# Tuning a nanobody against Plasmodium IF-3

The target is translation initiation factor IF-3 from Plasmodium.

Target sequence: MKQLKMKSENKTVKQLRITPRIGANDLLIKINSAKQFLIGRHRVKFILTLKGREYTNIENVKKIFNKISEELKPYGNSETMRHSGNVVSQLFNLKAKKKN

Starting nanobody, numbered sequentially along the chain: QVQLQESGGGLVQPGGSLRLSCAASGRSISTYIMSWFRQAPGKEREFVAVALPRDGRTFYADSVQGRFTVSRDDAKNTVYLQMNSLKPEDTAVYYCAIYDISGTSFLLSYWGQGTQVTVSA

In silico complex, binder last:
């Protein structure tokens, strides 16, 4: 019963992997994919893994997630960013449908 | 609201040592990523070292690996950079930075004012 209702409410979560070294054009491609997924009623999760020396790029990680959040603001609601082990991630949930 | 103050800079001969301190006030820094950067005249600011909270992992720029050690003293709310075997190319203003990566909006960062290190014969 609960599983069937939950399945009908939301599509799957689409995962988009990025690196700290992602170029600006490639990041925009990922962001545009995220917009299309959100329009298609999929939740979107950006995943960035910091391995070893990539922690030297923490300022750029900050810039990347700021850019993602700003660009996706009209399309989805961001959740708390998480840092667990080496993984930084942020989930973007669907906005409520509006009438009119 | 965190304020950072670097100290311990000065003039030193090649091969010498210095220990920089970064004292924090306003809140505990024990859960933050702590990093050191430096900027030489006419150059962009560059990464030096980073200390992760809790798990003790540290990472260094290639140019300082094996010579510099970053450490934390949570009881004093202070981060240190031990600099050994100093070279003229280490001459720069050294900055301390901390990062909160658990927030909902952004990686918040706070920066100190810098302390001058000069390595000269």
């Amino acid at each position: 019963m609960k599983q069937l209702k939950m399945k009908s409410e939301n599509k799957t979560v689409k995962q988009l992997r990025i690196t700290p070294r992602i170029g600006a054009n490639d990041l925009l491609i990922k962001i545009n994919s995220a917009k299309q997924f959100l329009i298609g009623r999929h939740r979107v999760k950006f995943i960035l893994t910091l391995k070893g020396r990539e922690y030297t790029n923490i300022e750029n990680v900050k810039k990347i997630f700021n850019k993602i959040s700003e660009e996706l603001k009209p399309y989805g609601n961001s959740e708390t960013m998480r840092h667990s082990g080496n993984v930084v991630s942020q989930l973007f949930n669907l906005k409520a449908k509006k009438k009119n | 609201q965190v304020q950072l103050q670097e100290s311990g800079g000065g003039l030193v001969q090649p091969g010498g040592s210095l220990r920089l301190s970064c004292a924090a006030s306003g809140r505990s820094i024990s859960t933050y990523i702590m990093s050191w950067f430096r900027q030489a005249p006419g150059k962009e600011r560059e990464f030096v070292a980073v200390a992760l909270p809790r798990d003790g992992r540290t990472f260094y720029a290639d140019s300082v690996q094996g010579r510099f050690t970053v450490s934390r003293d949570d009881a004093k709310n202070t981060v240190y950079l031990q600099m050994n075997s100093l070279k003229p190319e280490d001459t720069a203003v050294y900055y301390c930075a901390i990062y909160d990566i658990s927030g909902t909006s952004f990686l918040l960062s706070y920066w100190g004012q810098g302390t001058q290190v000069t390595v000269s014969a």

All structures and outcomes here are computed, not measured, with each effect judged by comparing scores for predicted interfaces.

## 1. F59->Y

The binder's F59, in CDR2, lies against the target's G52, R53 and Y55. The change adds a hydroxyl to its ring.

Predicted affinity is about the same, so the starting design remains the baseline. Tyrosine keeps the contacts with the target's G52 and R53 but loses Y55, while the binder's Y99 picks up the target's K62. The hydroxyl finds no hydrogen bond, so the ring probably does the useful work.

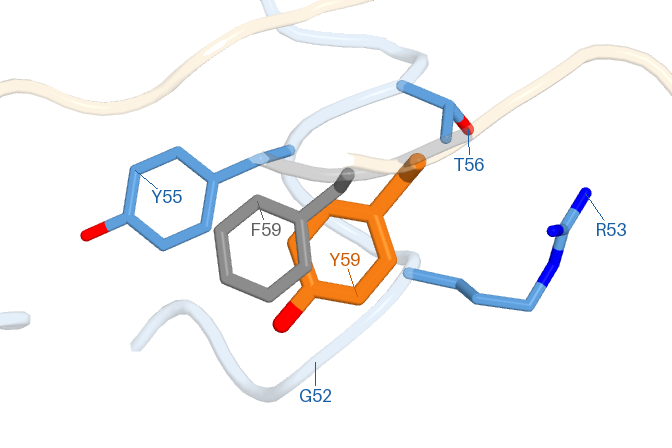
F59->Y beside target G52, R53, Y55 and T56, with the old side chain gray, the new one orange and the target's residues blue. Only one of the repeated predictions is pictured each time, with dashes for its possible hydrogen bonds; the text counts only contacts that most of the models share.

## 2. L52->F + L107->I

The binder's L52, in CDR2, rests on the target's Y55. In CDR3, L107 sits against the target's V61, K62 and M81 and makes a backbone hydrogen bond to K62.

This mutant is far inferior by the score, and the model cannot place it reliably. Phenylalanine may be too bulky, or isoleucine's branch near the backbone may fit poorly, but the two effects cannot be separated.

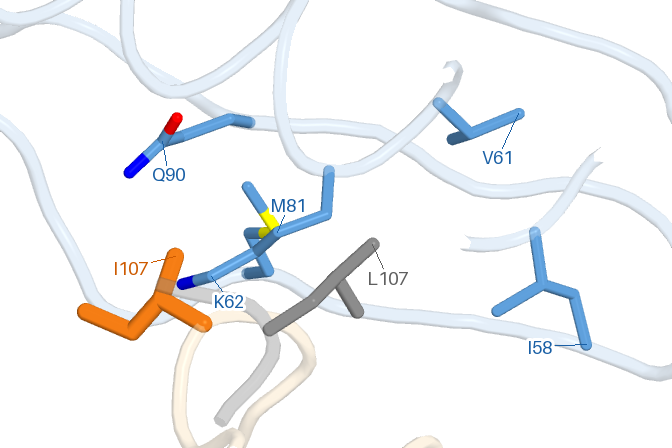
L107->I with target I58, V61, K62, M81 and Q90.

## 3. S102->H + L108->K

Both binder positions are in CDR3. S102 only grazes the target's T80 and M81, and L108 has no consistent contact.

Predicted affinity rises, and the pair becomes the baseline. Histidine brushes the same two residues and lysine finds no lasting partner, so the contacts do not explain the gain.

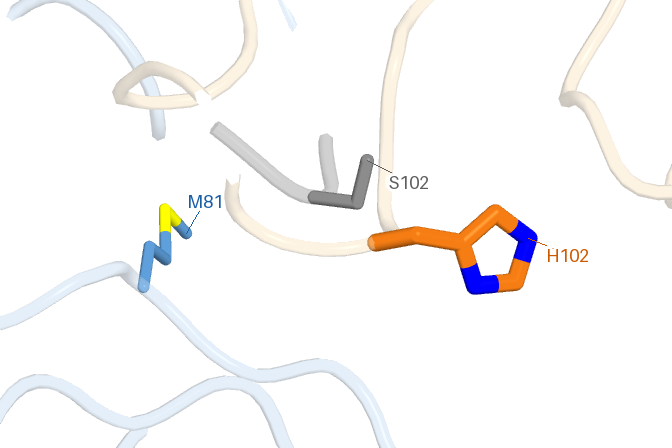
S102->H next to target M81.

## 4. I101->L

The binder's I101, in CDR3, leans on the target's H83. Leucine is the same size but branches one carbon farther out.

The modelled interaction gets stronger, and L101 is carried forward. It keeps the target's H83 and also reaches I58. Elsewhere, the binder's I33 meets the target's Y55, and the binder's T104 forms a backbone-to-backbone hydrogen bond with the target's M81. Since this is the only change, leucine earns the credit, probably because its shape lets the loop settle more closely.

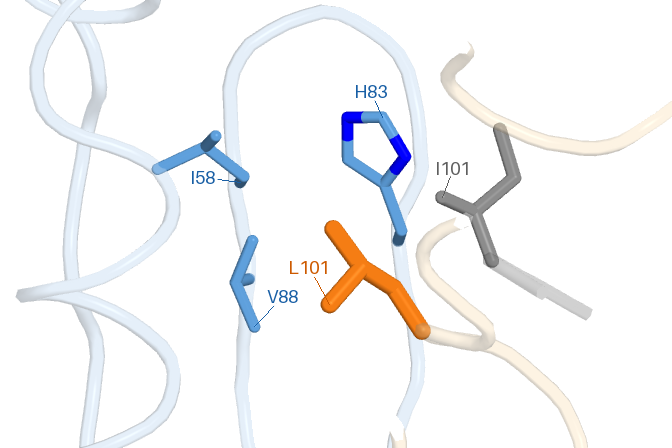
I101->L among target I58, H83 and V88.

## 5. G103->V + F106->S

In the binder's CDR3, G103 skims the target's T80 and M81, while F106 lies on the helix residues N66 and S69 of the target.

Predicted affinity falls sharply, and no trustworthy complex emerges. Serine gives up a large hydrophobic surface, and valine restricts a backbone that glycine left flexible. Either could be responsible.

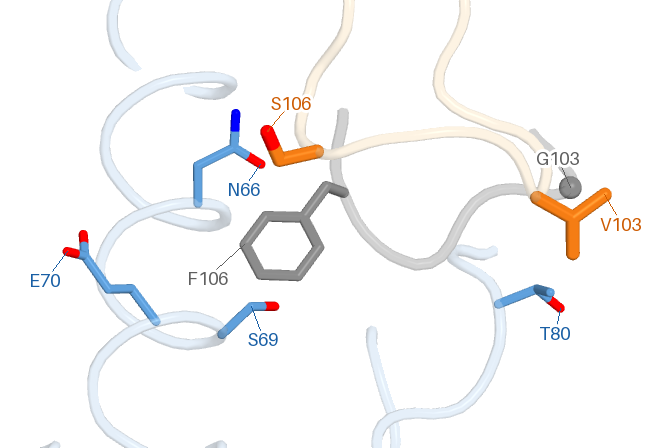
G103->V + F106->S laid onto the earlier design's pose, with target N66, S69, E70 and T80.

## 6. S28->T + H102->S

The binder's S28, in CDR1, makes no regular contact. Its H102, which lightly touches the target's M81, R82 and H83, reverts to serine.

The mutant is expected to be a weaker binder and is set aside. T28 has no steady partner either, and S102 still brushes the target's M81 and H83. This hints that histidine contributed in mutant 3, though the accompanying change leaves that unproven.

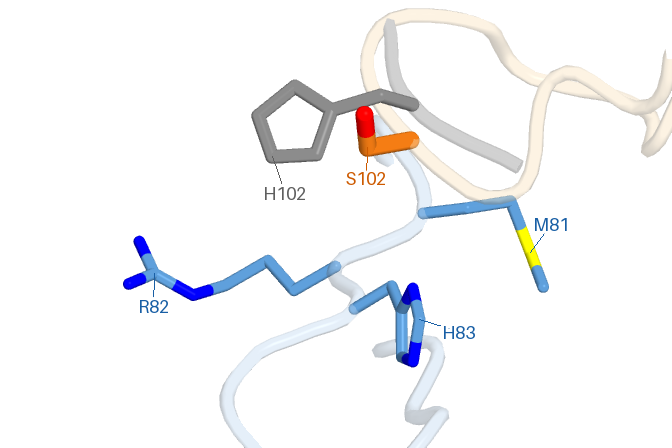
H102->S near target M81, R82 and H83.

## 7. L101->P + S105->N

The binder's L101 contacts the target's I58 and H83. Farther along CDR3, S105 has a backbone hydrogen bond to the target's Q90.

Predicted affinity is lower, so the baseline stands. Proline retains only the target's H83, and asparagine has no stable contact. The binder's T104, F106 and L107 also lose their links to the target's M81, S69 and F65, respectively. Such scattered losses suggest a shifted loop, perhaps because proline constrains the backbone.

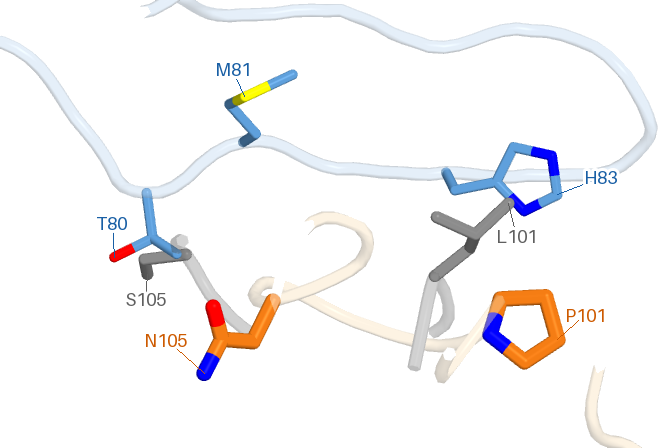
L101->P + S105->N with target T80, M81 and H83, the old binder laid onto the new pose.

## 8. M34->S + S105->T

The binder's M34, in CDR1, has no sustained contact with the target. Its S105 makes the backbone hydrogen bond to the target's Q90.

The modelled interaction gets much stronger, and this mutant is the new baseline. Neither new residue holds a steady contact, yet the interface rearranges. The binder's F37 meets the target's E59, its R57 hydrogen-bonds to the backbone of the target's G85, and its T104 rests on the target's E79.

Some contacts disappear: binder I33 with target Y55, binder T104 with the target's M81 backbone, and binder F106 with target N66. The benefit is probably indirect. Position 34 usually faces a nanobody's core, and threonine narrows backbone choices, so either could reposition the loops.

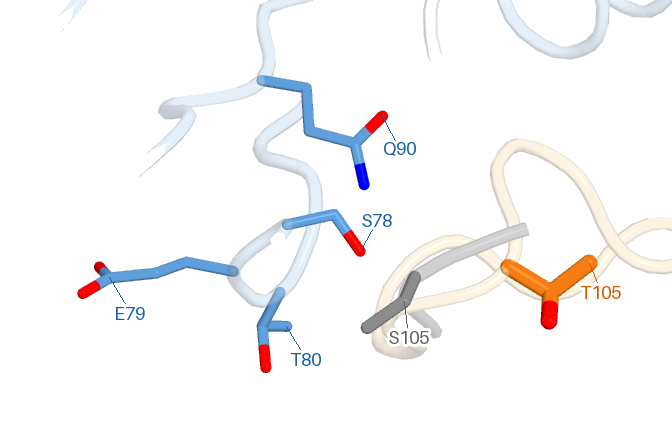
S105->T near target S78, E79, T80 and Q90.

## 9. L107->Y

The binder's L107 now nestles among the target's I58, V61, K62 and M81, with its backbone hydrogen-bonded to K62.

Predicted affinity falls a long way, and leucine stays. Tyrosine lies instead against the target's F65, N66, M81 and Q90, hydrogen-bonding to N66 and Q90. The binder's F106 loses the target's V61, F65 and M81. The ring appears too large for leucine's niche and seems to displace its neighbor. New hydrogen bonds, including ones from the binder's T104 and S109, do not compensate.

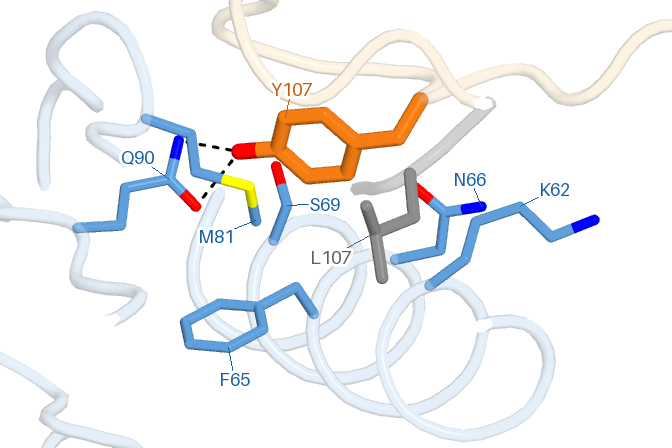
L107->Y with target K62, F65, N66, S69, M81 and Q90, the old binder laid onto the new pose.

## 10. V50->I + G103->P

The binder's V50, in CDR2, touches the target's Y55. Its G103 now shares a backbone-to-backbone hydrogen bond with the target's M81.

By the score, this pair is far inferior. Isoleucine contacts the target's I58 instead, and proline only brushes T80 and M81. The binder's T104 loses the target's E79 and Q90, and its R57 loses the target's G85, despite a few gains elsewhere. Proline lacks an amide hydrogen and stiffens the loop, which could explain the lost M81 bond, but isoleucine may share the blame.

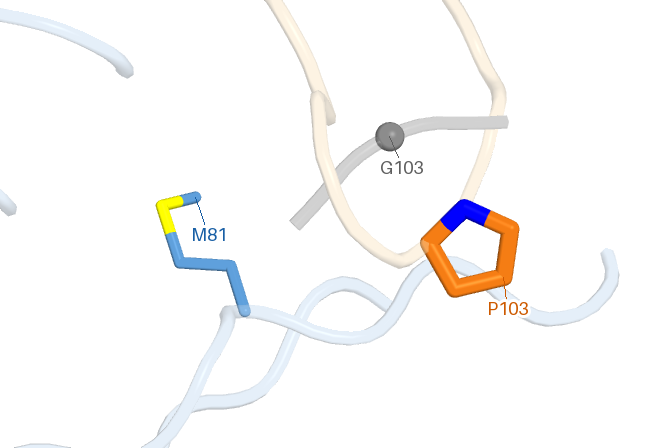
G103->P beside target M81, the old binder laid onto the new pose.

## 11. F59->L + Y99->M

The binder's F59 covers the target's G52, R53 and Y55. In CDR3, Y99 lies against the target's I58 and E59 and hydrogen-bonds to E59.

A much weaker binder is expected, with no dependable binding geometry. Both replacements are hydrophobic, but neither offers a flat ring, and methionine cannot replace the hydroxyl. Which loss matters more is unclear.

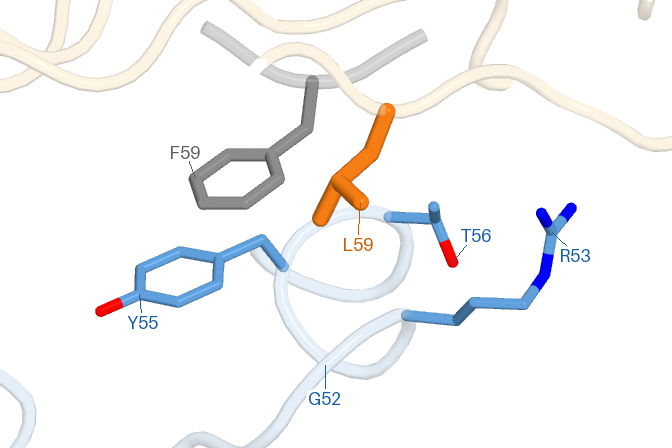
F59->L with target G52, R53, Y55 and T56.

## 12. Y99->F + L101->G

The binder's Y99, which contacts the target's I58 and hydrogen-bonds to E59, loses its hydroxyl. The binder's L101, which rests on the target's H83, loses its whole side chain.

Predicted affinity is far lower, and the model settles on no convincing arrangement. A polar anchor and a hydrophobic contact are probably lost together, so this says little about phenylalanine alone.

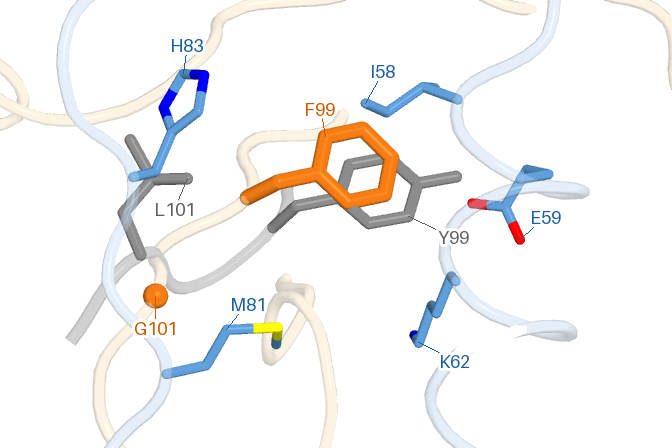
Y99->F + L101->G with target I58, E59, K62, M81 and H83.

## 13. Y99->R + F106->T

The binder's Y99 sits at the target's I58 and E59. Its F106 now spans V61, F65, M81, V88 and Q90, a mostly hydrophobic patch between the target's helix and strands.

The modelled interaction gets far weaker, and the binder's placement is uncertain. Arginine could in principle pair with the target's E59, but it lacks tyrosine's shape, and threonine is probably too small to cover the patch.

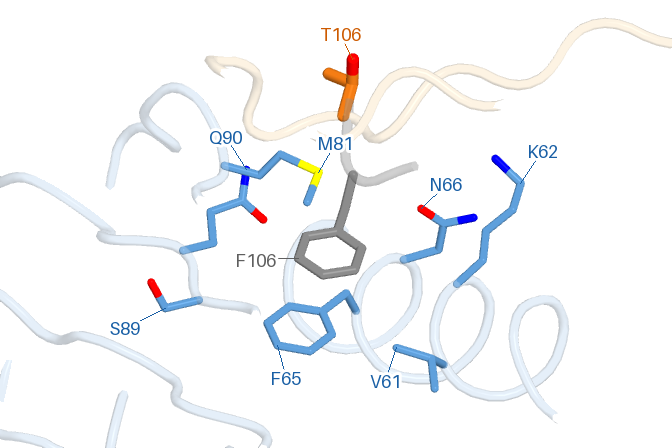
F106->T laid onto the earlier design's pose, with target V61, K62, F65, N66, M81, S89 and Q90.

## 14. L101->G

The binder's L101, lying on the target's H83, now becomes glycine with no other change.

Predicted affinity falls steeply. Glycine forms a backbone-to-backbone hydrogen bond with the target's H83, and the binder's I33 also contacts that histidine, but this evidently does not replace leucine. The side chain probably both covers the target's surface and steadies CDR3. This change alone could account for much of the loss in mutant 12.

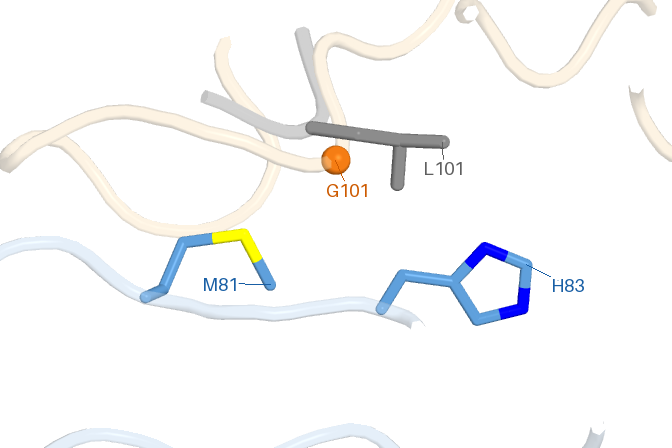
L101->G beside target M81 and H83.

## 15. Y99->R + L107->I

The binder's Y99 engages the target's I58 and E59, while its L107 fits among the target's I58, V61, K62 and M81.

The mutant is expected to bind far more weakly, and no reliable complex is predicted. Both changes alter residues that meet the same target helix, plausibly disrupting the fit there. Each has appeared before in a much weaker prediction, but neither has been tested alone.

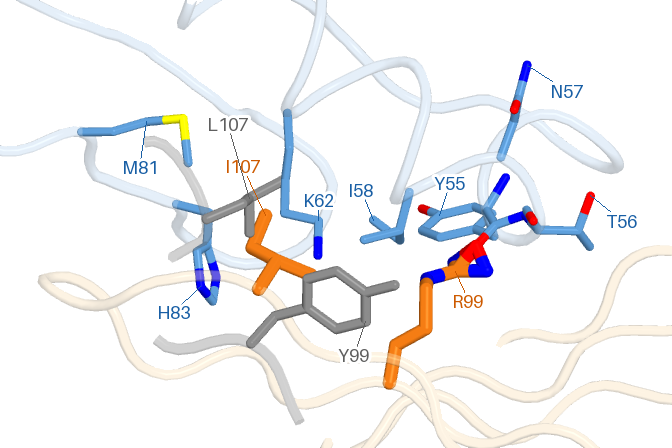
Y99->R + L107->I with target Y55, T56, N57, I58, K62, M81 and H83.

## 16. V50->A + L52->V

The binder's V50 and L52 both press on the target's Y55, and both changes shorten the side chain.

Predicted affinity is much lower, leaving the baseline in place. V52 still reaches the target's Y55, but A50 loses steady contact. The binder's I33 gains the target's Y55 and H83, while its F37 loses E59 and its T104 trades E79 and Q90 for M81. The smaller residues may leave a gap that the binder shifts to fill.

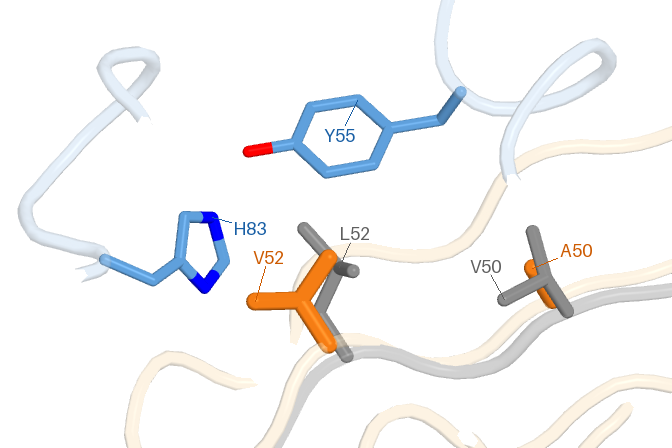
V50->A + L52->V with target Y55 and H83.

## What this target wants

The best design is mutant 8, which carries M34->S + I101->L + S102->H + S105->T + L108->K and has a much higher predicted affinity than the start.

Final sequence: QVQLQESGGGLVQPGGSLRLSCAASGRSISTYISSWFRQAPGKEREFVAVALPRDGRTFYADSVQGRFTVSRDDAKNTVYLQMNSLKPEDTAVYYCAIYDLHGTTFLKSYWGQGTQVTVSA

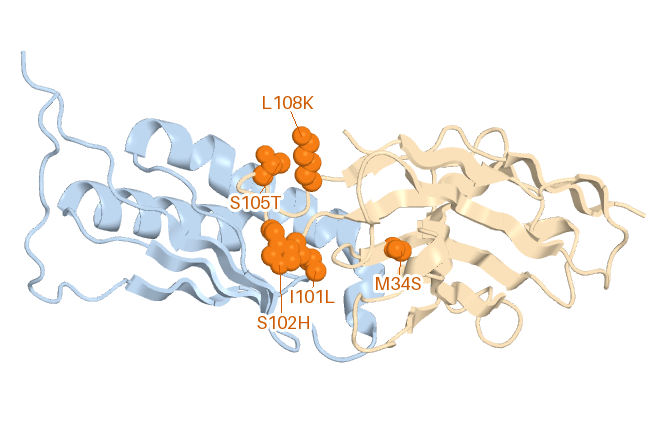
The whole final complex, with the target pale blue, the binder pale orange and the side chains that differ from the start as orange spheres.

The predictions favor a hydrophobic CDR3 of the right shape. The clearest evidence supports leucine at binder position 101, against the target's H83, and at 107, among the target's I58, V61, K62 and M81. Paired changes also suggest keeping a large ring at binder position 106 for the patch around the target's F65, tyrosine at 99 for the target's I58 and E59, and glycine at 103 for backbone pairing with the target's M81.

Around the target's Y55, the predictions favor the binder's medium-sized V50 and L52 and an aromatic residue at 59, where phenylalanine and tyrosine do about equally well. Polar contacts, never tested directly, complete the modelled interface. The binder's D62 forms a salt bridge with the target's R53, which its Y60 and Q65 also hydrogen-bond, and its R57 reaches the target's G85 and N86.

The binder's S34 with T105, and H102 with K108, are favored as pairs despite little direct contact. The predictions argue against glycine at binder position 101 and tyrosine at 107 and, less directly, against prolines in CDR3 or shrinking the hydrophobic anchors. In these models, extra hydrogen bonds do not make up for a poorer hydrophobic fit.